Mutations in an antibody Fv modelled against a DUF982 protein

The target is a DUF982 domain-containing protein from Phyllobacterium myrsinacearum.

Target sequence: MVVLMMECQYNMVTRGLGCFWASHIMRKLTFESVTVETRQIGTYRSIASVKEAAEFLSDDWPARHGPSYLAAQQICLDALNGERTVGEARKAFIAAAKTVDIFVQDRR

Starting Fv, numbered sequentially along each chain: VH: EVKLVESGEGLVKPGGSLKLSCAASGFLFYAFAMSWVRQTPEKRLDWVAYINPSGSQTYYADTVKGRFTISRDNARNTLYLQMSSLKSEDTAMYYCTRSAFLTHPNLIRVWGTGTTVTVSS VL: DIVMTQSQKFMSTSVGDRVSVTCKASQNIDNELAWYQQKSGQSPKVVIYSASTRNSGVPDRFTGSGSGTDFTLTISNVQSEDLAEYFCHQDDSFPLTFGGGTKLEIK

Structure prediction before any mutation:
């Protein structure tokens, strides 16, 4: 009930809206963490999966929704749907974060 | 910037019909559930209808069931509300709304600017 | 249907005060409750969701509490810009339902 649950045929339905949330098979698709600044200056969030990246883009993004943002959102959704890799999603998320200056470079 | 802009306002006599549209931008429209919520002249908020991302599941308030139809065109990033058999109690400001992503599909996160429907003789 | 009841229609307060707006669900909704703020002439906006989670950009003087059937929105150190109507809303089950609203007036 809390997760986006869509009616899903046993067979794959068309165009990205079918079964990717069905039967609770959705994976987090983890990646090496990315640190971003939140809406509160001086506060940071660690994003370590495609699911977390997609949620941050959709619900907590602190800046404008430019072309890199929309591309990141699309690539993250494609990765959740198994059509792109975890690495592609991470790279797209970082690129979007850089365009609005919220990406925190990890230096140790 | 997420934007939801409603249109189709009107003054309609009881028994009439009206179709509302909502143009969405700034997000992947097809990945979100959407709802219509109305605010009566008395400022009461009434949820009207809900549609899931694919459009395969819809839910309606009992007061509008059988008279209103929610639909979406994901290719055009547009949400619709077809209203028929309108009654005076349907008079309200109608808001297009978007849910949160993934973990809170029923949470209304974003509200449009609203469009007015007036039903009177 | 889950009935959401806000027993106070109006509340009056002063800048710097603490005010609590209450909401009661007619059945258990766990933490599936949101609080909306609507200022005059504007669309509603979410301030608290999941009963106690503050939406991004909402000042920390807004706190949500409660679970099950009894919920409270607390505004500490009330500011003049907090003048608004506050609605609770359950997102547990259809039909989705709102409370009747509580209008906060600042003296």
């Amino acid at each position: 009930m809390v997760v986006l649950m869509m009616e899903c045929q046993y067979n794959m339905v068309t165009r990205g809206l079918g079964c990717f949330w069905a039967s609770h098979i959705m994976r987090k698709l983890t990646f090496e963490s990315v640190t971003v600044e939140t809406r509160q200056i001086g506060t940071y969030r660690s994003i370590a999966s495609v699911k977390e990246a997609a949620e941050f883009l959709s619900d907590d993004w602190p800046a404008r929704h430019g072309p890199s943002y929309l591309a990141a959102q699309q690539i993250c959704l494609d990765a959740l749907n198994g059509e792109r890799t975890v690495g592609e999603a991470r790279k797209a998320f970082i690129a979007a974060a850089k365009t609005v200056d919220i990406f925190v470079q990890d230096r140790r | 910037e997420v934007k939801l802009v409603e249109s189709g306002e009107g003054l309609v006599k009881p028994g009439g019909s009206l179709k509302l549209s909502c143009a969405a931008s700034g997000f992947l429209f097809y990945a979100f559930a959407m709802s219509w919520v109305r605010q009566t002249p008395e400022k009461r908020l009434d949820w009207v209808a809900y549609i899931n991302p694919s459009g395969s599941q819809t839910y309606y308030a009992d007061t509008v069931k059988g008279r209103f139809t929610i639909s979406r065109d994901n290719a055009r990033n547009t949400l619709y509300l077809q209203m028929s058999s309108l009654k005076s109690e349907d008079t309200a400001m109608y808001y297009c709304t978007r849910s949160a992503f993934l973990t809170h599909p029923n949470l209304i996160r974003v509200w449009g600017t609203g469009t007015t429907v007036t039903v009177s003789s | 249907d889950i009935v959401m009841t806000q027993s106070q229609k109006f509340m009056s307060t002063s800048v710097g005060d603490r005010v609590s707006v209450t909401c009661k669900a007619s059945q258990n909704i766990d933490n599936e409750l949101a609080w909306y703020q609507q200022k005059s002439g504007q669309s509603p906006k979410v301030v608290i969701y999941s009963a106690s989670t503050r939406n991004s950009g909402v000042p920390d003087r807004f706190t949500g509490s409660g679970s099950g059937t009894d919920f409270t929105l607390t505004i500490s150190n009330v500011q003049s810009e907090d003048l608004a109507e506050y609605f609770c809303h359950q997102d547990d089950s259809f039909p989705l339902t709102f409370g009747g609203g509580t209008k906060l007036e600042i003296k």

All structures and binding changes described here are computational predictions, not experimental observations.

With heavy-chain S99H/F101I, computed binding goes up sharply, and this mutant becomes the incumbent. The starting Fv has no reliable placement on the target. Now Ile101, in CDR-H3, rests against target Trp21 and Ser58, while His99 makes no lasting contact. A compact, branched hydrophobe may suit this surface, although the pair does not separate the two mutations.

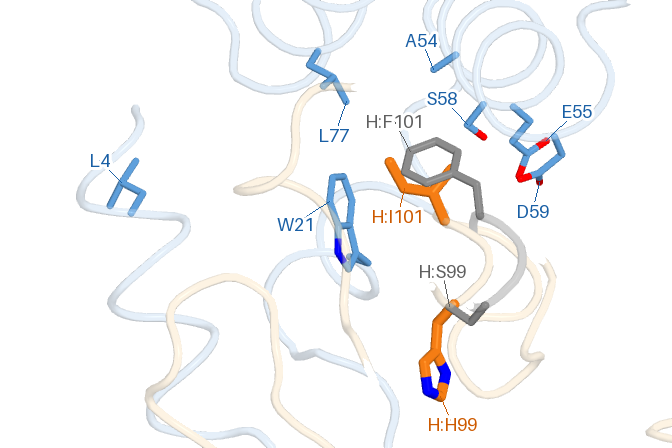
Heavy-chain S99H/F101I near target Trp21 and Ser58, with old side chains gray, new ones orange and target residues blue. Here and below, any dashes link polar atoms that lie close in one sampled model; the text follows the consensus of the predictions, so the two can differ.

Heavy-chain I101V with light-chain N55S scores far below the incumbent. Ile101 had met target Trp21 and Ser58, and Asn55, in CDR-L2, had grazed target Asp60. With both shortened, the Fv cannot be placed reliably. Valine may fill the site too poorly, but either mutation could be responsible.

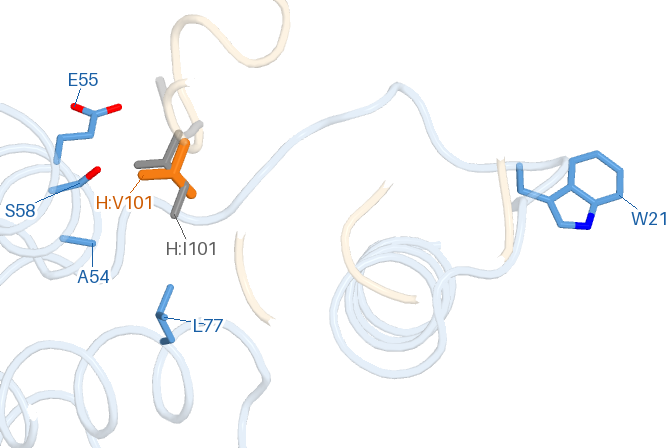
Heavy-chain I101V beside target Trp21, Ala54 and Ser58.

The mutant combining heavy-chain Q57W and light-chain S56N is predicted to bind worse. In CDR-H2, position 57 trades target Met12 for Tyr10, while light-chain position 56 moves from target Asp60 to Arg39. Both larger side chains find new partners, apparently without a net benefit.

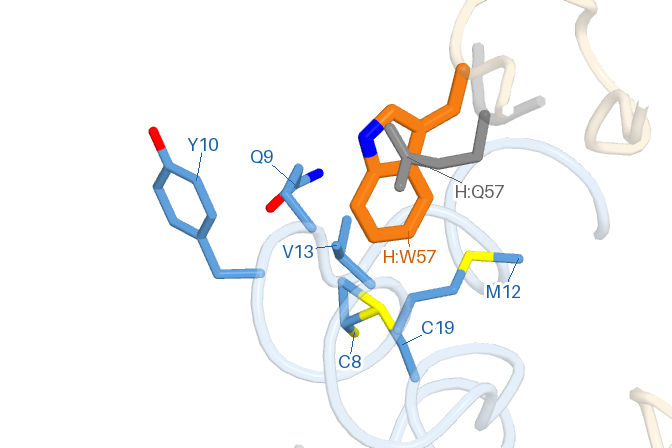
Heavy-chain Q57W with target Tyr10 and Met12.

For heavy-chain G26P, in CDR-H1, the predicted effect is negative. Proline keeps the backbone hydrogen bond to target His65 and adds packing there, but heavy-chain Glu1 loses its backbone bond to that histidine. Heavy-chain Gln57 and Pro105 gain contacts with target Asn11 and Tyr10, respectively, yet do not compensate. The loop may need glycine's flexibility.

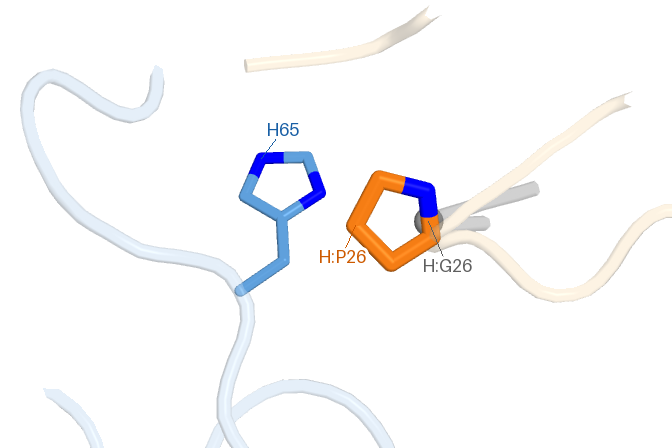
Heavy-chain G26P next to target His65.

Heavy-chain L28E makes the modelled interface deteriorate severely. Leu28, in CDR-H1, lies against target Gln73 and Gln74, with a backbone hydrogen bond to Gln73. Glutamate leaves no dependable binding mode, probably because covering these side chains suits a hydrocarbon better than a carboxylate that needs water.

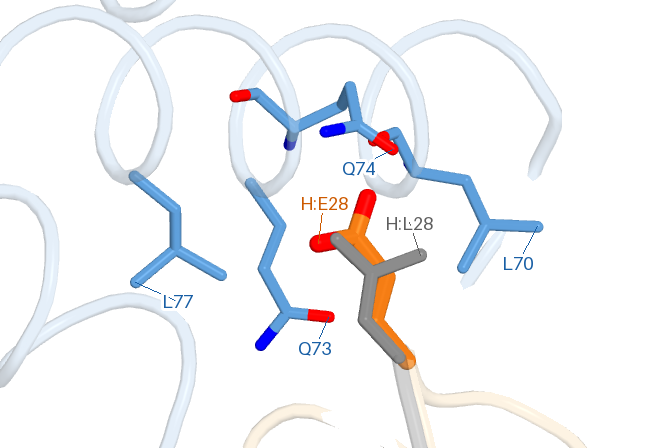
Heavy-chain L28E overlaid on the earlier design's pose, near target Gln73, Gln74 and Leu77.

Heavy-chain L28Q/A31L is predicted to bind far worse. Leu28's hold on target Gln73 and Gln74 and Ala31's light touch on target Trp21 and Leu77 give way to an uncertain placement. This fits a preference for a nonpolar residue at 28, though the extra bulk at 31 could also matter.

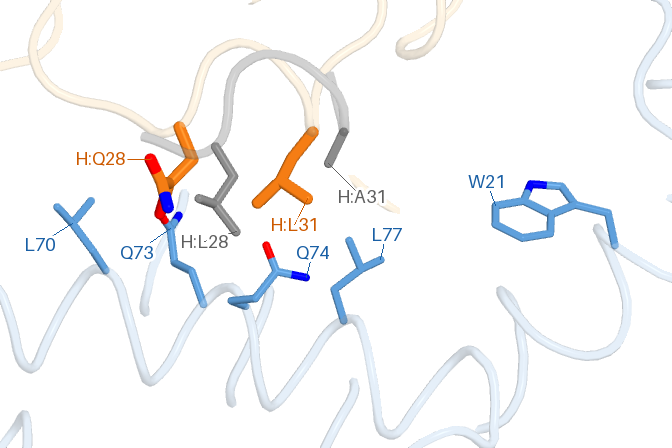
Heavy-chain L28Q/A31L among target Trp21, Gln73, Gln74 and Leu77.

On introducing heavy-chain A31W, computed binding goes down. Where alanine only brushed target Trp21 and Leu77, the indole presses against target Met6, Leu77 and Asn81, and heavy-chain Pro53 reaches target Tyr10. The added contacts do not explain the decline, but a large residue may be awkward to accommodate here.

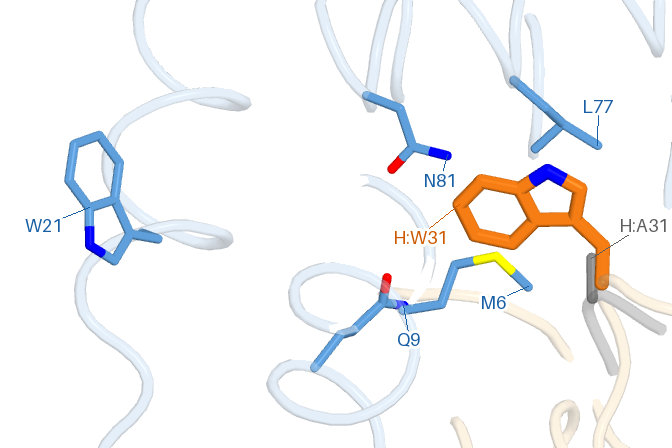
Heavy-chain A31W with target Met6, Trp21, Leu77 and Asn81.

Heavy-chain F27Q/T103A has a strongly negative predicted effect. Thr103, in CDR-H3, had hydrogen-bonded to target Lys51 and Glu55, whereas Phe27 only skimmed target Leu70 and Gln73. The mutant has no trustworthy pose. Loss of the hydroxyl is a plausible cause, but the phenyl ring might also support CDR-H1.

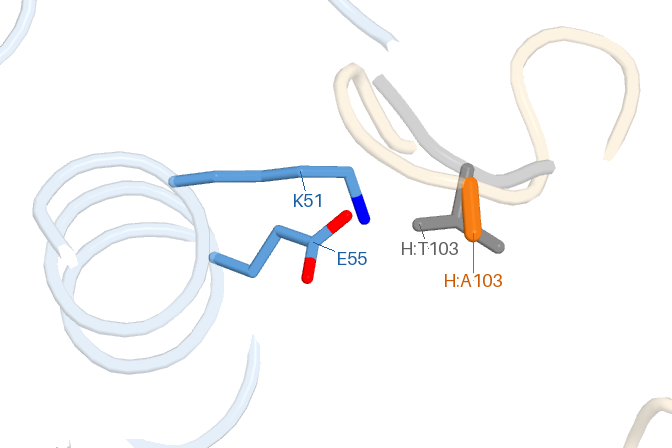
Heavy-chain T103A overlaid on the earlier design's pose, beside target Lys51 and Glu55.

With heavy-chain N52T/L102V, the modelled interface deteriorates greatly. Asn52, in CDR-H2, had no stable partner, but Leu102, in CDR-H3, nestled among target Trp21, Lys51, Glu55 and Leu80. No clear binding mode remains. Valine may be too short to reach these surfaces, although its effect is not isolated.

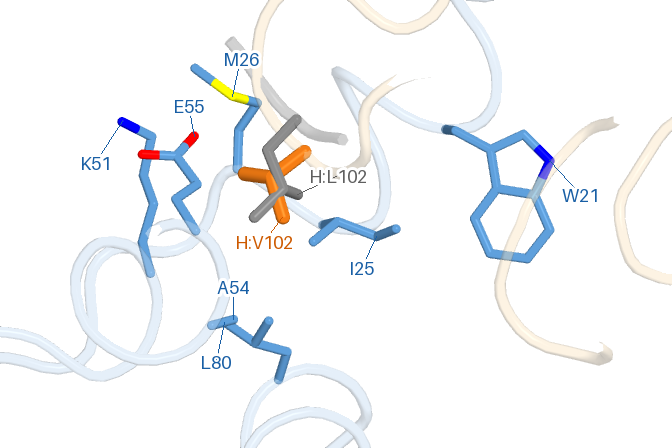
Heavy-chain L102V among target Trp21, Lys51, Glu55 and Leu80.

Heavy-chain Y30K scores above the incumbent and replaces it. Tyr30, in CDR-H1, had hydrogen-bonded to target Gln74, which lysine only grazes, so the local contacts do not account for the gain. Heavy-chain Pro53 now meets target Tyr10, but it also did so in the unfavorable A31W mutant.

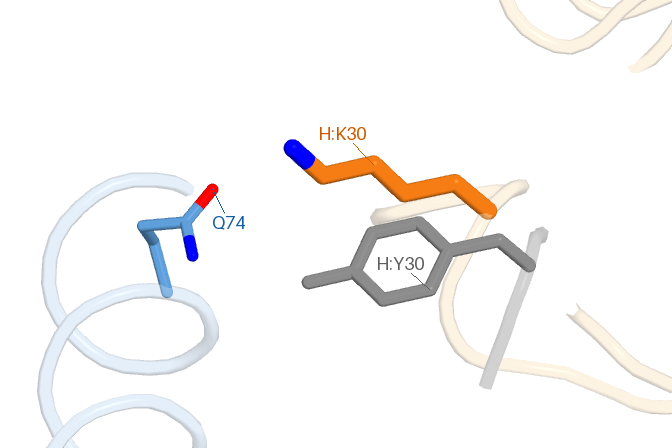
Heavy-chain Y30K beside target Gln74.

For heavy-chain F27I/L102F, computed binding goes down steeply. Ile27 remains peripheral, brushing target Tyr69 as well as Leu70 and Gln73, and Phe102 keeps leucine's contacts with target Lys51, Glu55 and Leu80. Heavy-chain Leu28 and Ile101 even gain packing on target Leu77 and Glu55, respectively. The contacts leave the loss unexplained; side-chain shape may matter at either position.

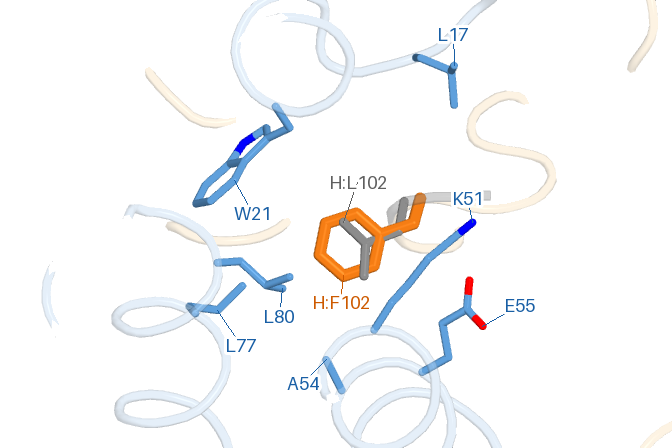
Heavy-chain L102F with target Lys51, Glu55 and Leu80.

Heavy-chain Q57T/I101F is predicted to bind worse. Position 57 gives up target Asn11 for a slight touch on Arg15, and position 101 leaves target Ser58 for Ala54 and Leu80. The Fv shifts, bringing heavy-chain Leu28 and Ala31 onto target Leu77, but pulling heavy-chain Phe32 off target Gln73 and Leu102 off target Glu55 and Leu80. The new ring may displace its neighbor.

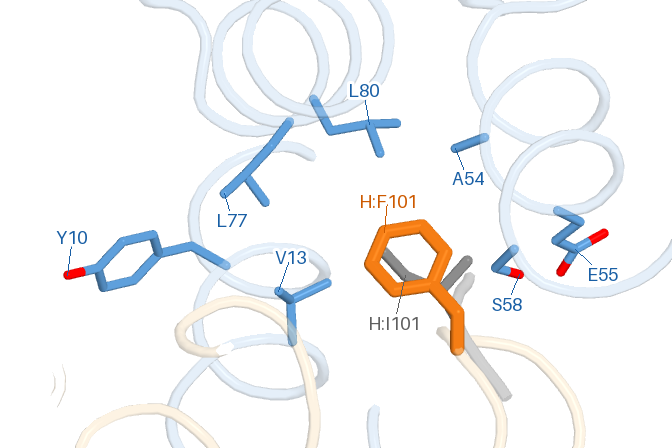
Heavy-chain I101F near target Ala54, Ser58 and Leu80.

Heavy-chain T103S/I108L leaves computed binding essentially unchanged, and the incumbent stays. Serine preserves threonine's hydrogen bonds to target Lys51 and Glu55, suggesting that the hydroxyl matters more than the methyl group. Position 108 makes no persistent contact either way. New hydrogen bonds from heavy-chain Ser54 to target Glu7 and heavy-chain Tyr59 to target Arg15 bring no net gain.

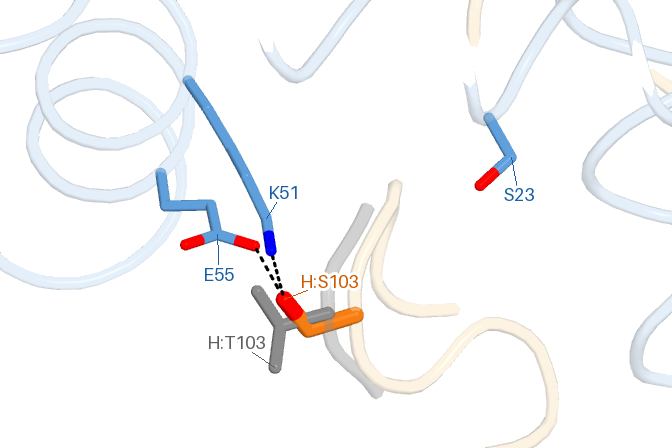
Heavy-chain T103S with target Lys51 and Glu55.

With heavy-chain A100G/N106M, the modelled interface improves, and both CDR-H3 mutations are carried forward. Ala100 had no regular partner, whereas the Gly100 backbone hydrogen-bonds to target Tyr10. Asn106 only skimmed target Val13, but methionine lies across Val13 and Thr14. Heavy-chain Ser54 also bonds to target Glu7. Glycine may allow a closer approach and methionine a better nonpolar fit, though their shares are unresolved.

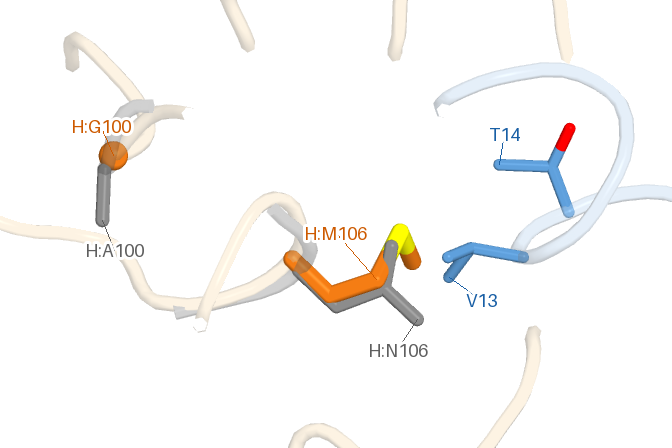
Heavy-chain A100G/N106M near target Val13 and Thr14.

Heavy-chain L28M/F32Y scores below the new incumbent. Met28 retains leucine's contacts with target Gln73 and Gln74 and extends to Leu77. In the same loop, Tyr32 hydrogen-bonds to target Ser58 and Gln73, where phenylalanine had packed, and heavy-chain Met106 loses target Thr14. The polar bonds may not repay the cost of burying a hydroxyl, or the more flexible methionine may be less favorable.

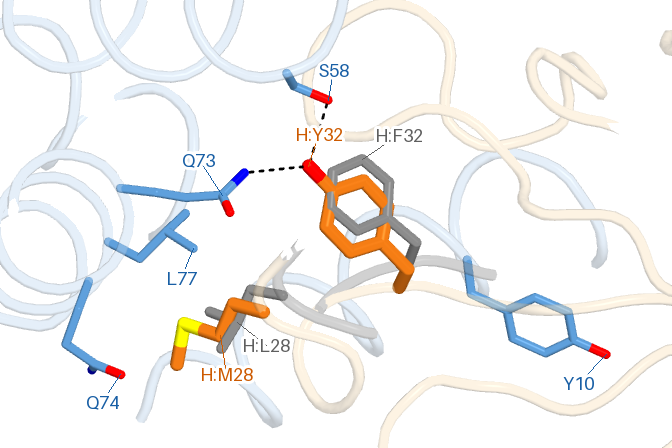
Heavy-chain L28M/F32Y with target Ser58, Gln73, Gln74 and Leu77.

The predicted effect of heavy-chain I108L with light-chain D91H is roughly neutral, so neither is kept. Neither position, in CDR-H3 and CDR-L3 respectively, engages the target steadily before or after. Heavy-chain Ala33 and Met106 gain contacts with target Tyr10, and heavy-chain Arg98 with target Ser58, while heavy-chain Ile101 loses target Ala54. These rearrangements appear to balance out.

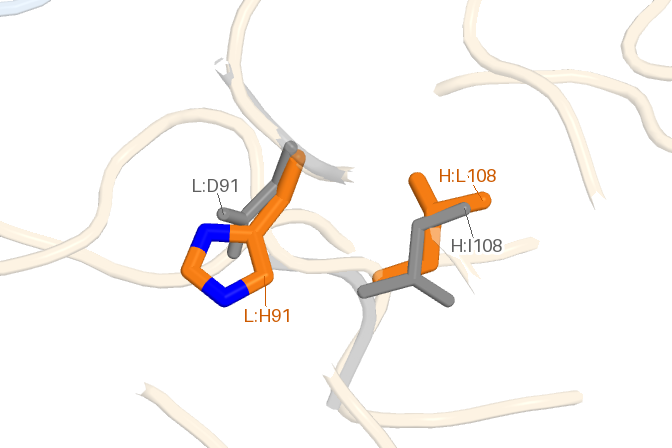
Heavy-chain I108L and light-chain D91H, with no target residue close enough to draw.

Under heavy-chain I101F alone, computed binding goes down. Phenylalanine keeps target Ala54 but again exchanges Ser58 for Leu80, and the Fv shifts. Heavy-chain Leu28 gains target Leu77, while heavy-chain Phe32 loses target Gln73 and heavy-chain Asn52 and Ser54 lose their hydrogen bonds to target Glu7. This isolates the preference for isoleucine and suggests that the ring disturbs the seating of other loops.

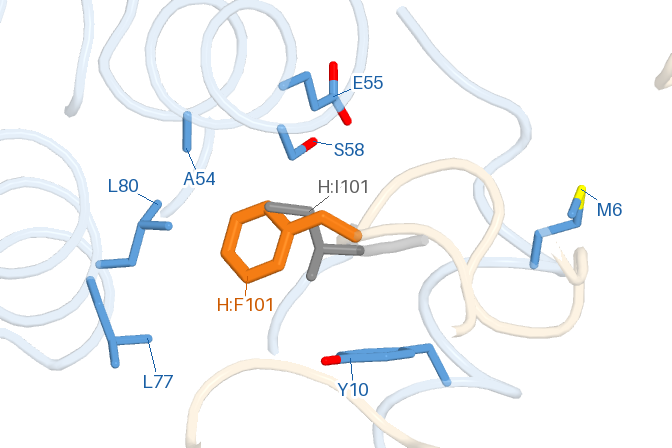
Heavy-chain I101F among target Ala54, Ser58 and Leu80.

Heavy-chain Y59H with light-chain S56K is predicted to bind worse. In CDR-H2, Tyr59 had packed against target Thr14 and hydrogen-bonded to Arg15, whereas histidine turns to target Tyr10. Light-chain Ser56 had hydrogen-bonded to target Arg39 and touched Asp60; lysine bonds to the target Asp59 backbone but brings a positive charge close to Arg39. Repulsion and the lost tyrosine contacts may both contribute, outweighing a few new contacts with target Tyr10 and Ser58.

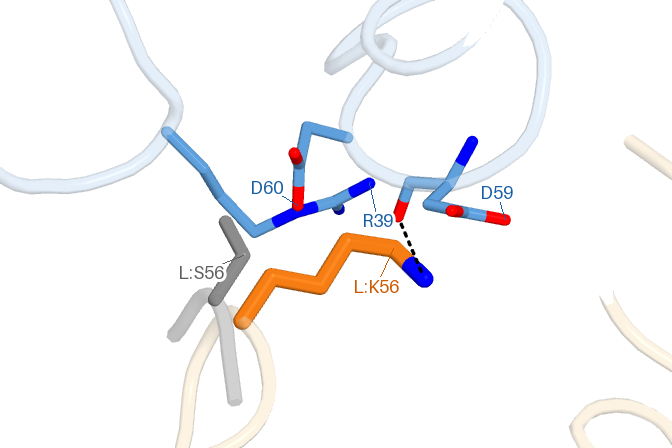
Light-chain S56K with target Arg39, Asp59 and Asp60.

The best design overall carries heavy-chain Y30K/S99H/A100G/F101I/N106M and the original light chain. It is predicted to bind far better than the starting Fv, with moderate confidence in the modelled interface.

Final Fv: VH: EVKLVESGEGLVKPGGSLKLSCAASGFLFKAFAMSWVRQTPEKRLDWVAYINPSGSQTYYADTVKGRFTISRDNARNTLYLQMSSLKSEDTAMYYCTRHGILTHPMLIRVWGTGTTVTVSS VL: DIVMTQSQKFMSTSVGDRVSVTCKASQNIDNELAWYQQKSGQSPKVVIYSASTRNSGVPDRFTGSGSGTDFTLTISNVQSEDLAEYFCHQDDSFPLTFGGGTKLEIK

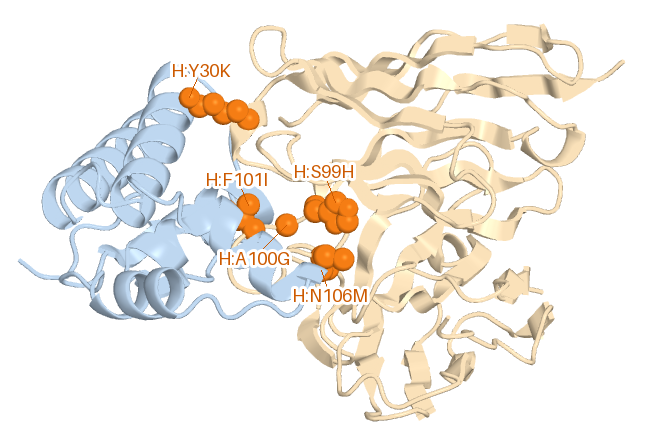
The whole final complex, with the target pale blue, the Fv pale orange and side chains that differ from the start as orange spheres.

The predictions favor an interface led by heavy-chain CDR-H3. They keep isoleucine at 101 against target Ala54 and Ser58, leucine at 102 among target Met6, Lys51, Glu55 and Leu80, and a small hydroxyl residue at 103 for target Lys51 and Glu55. Gly100 and Met106 are favored as a pair along target Tyr10, Val13 and Thr14. Heavy-chain Arg98 and Arg109 form salt bridges with target Asp59, though neither was varied.

Around this core, the favored heavy chain has flexible Gly26 at target His65, nonpolar Leu28 and Phe32 around target Gln73, Lys30 and a small residue at 31. Its polar CDR-H2 residues Asn52, Ser54, Gln57 and Tyr59 hydrogen-bond along target Glu7, Asn11 and Arg15, while small, neutral light-chain Ser56 meets target Arg39. The single mutants argue against heavy-chain proline at 26, an acid at 28, tryptophan at 31 and phenylalanine at 101. Paired mutants caution, less firmly, against changing heavy-chain Phe27, resizing Leu102, removing the hydroxyl at 103 or placing a positive charge beside target Arg39.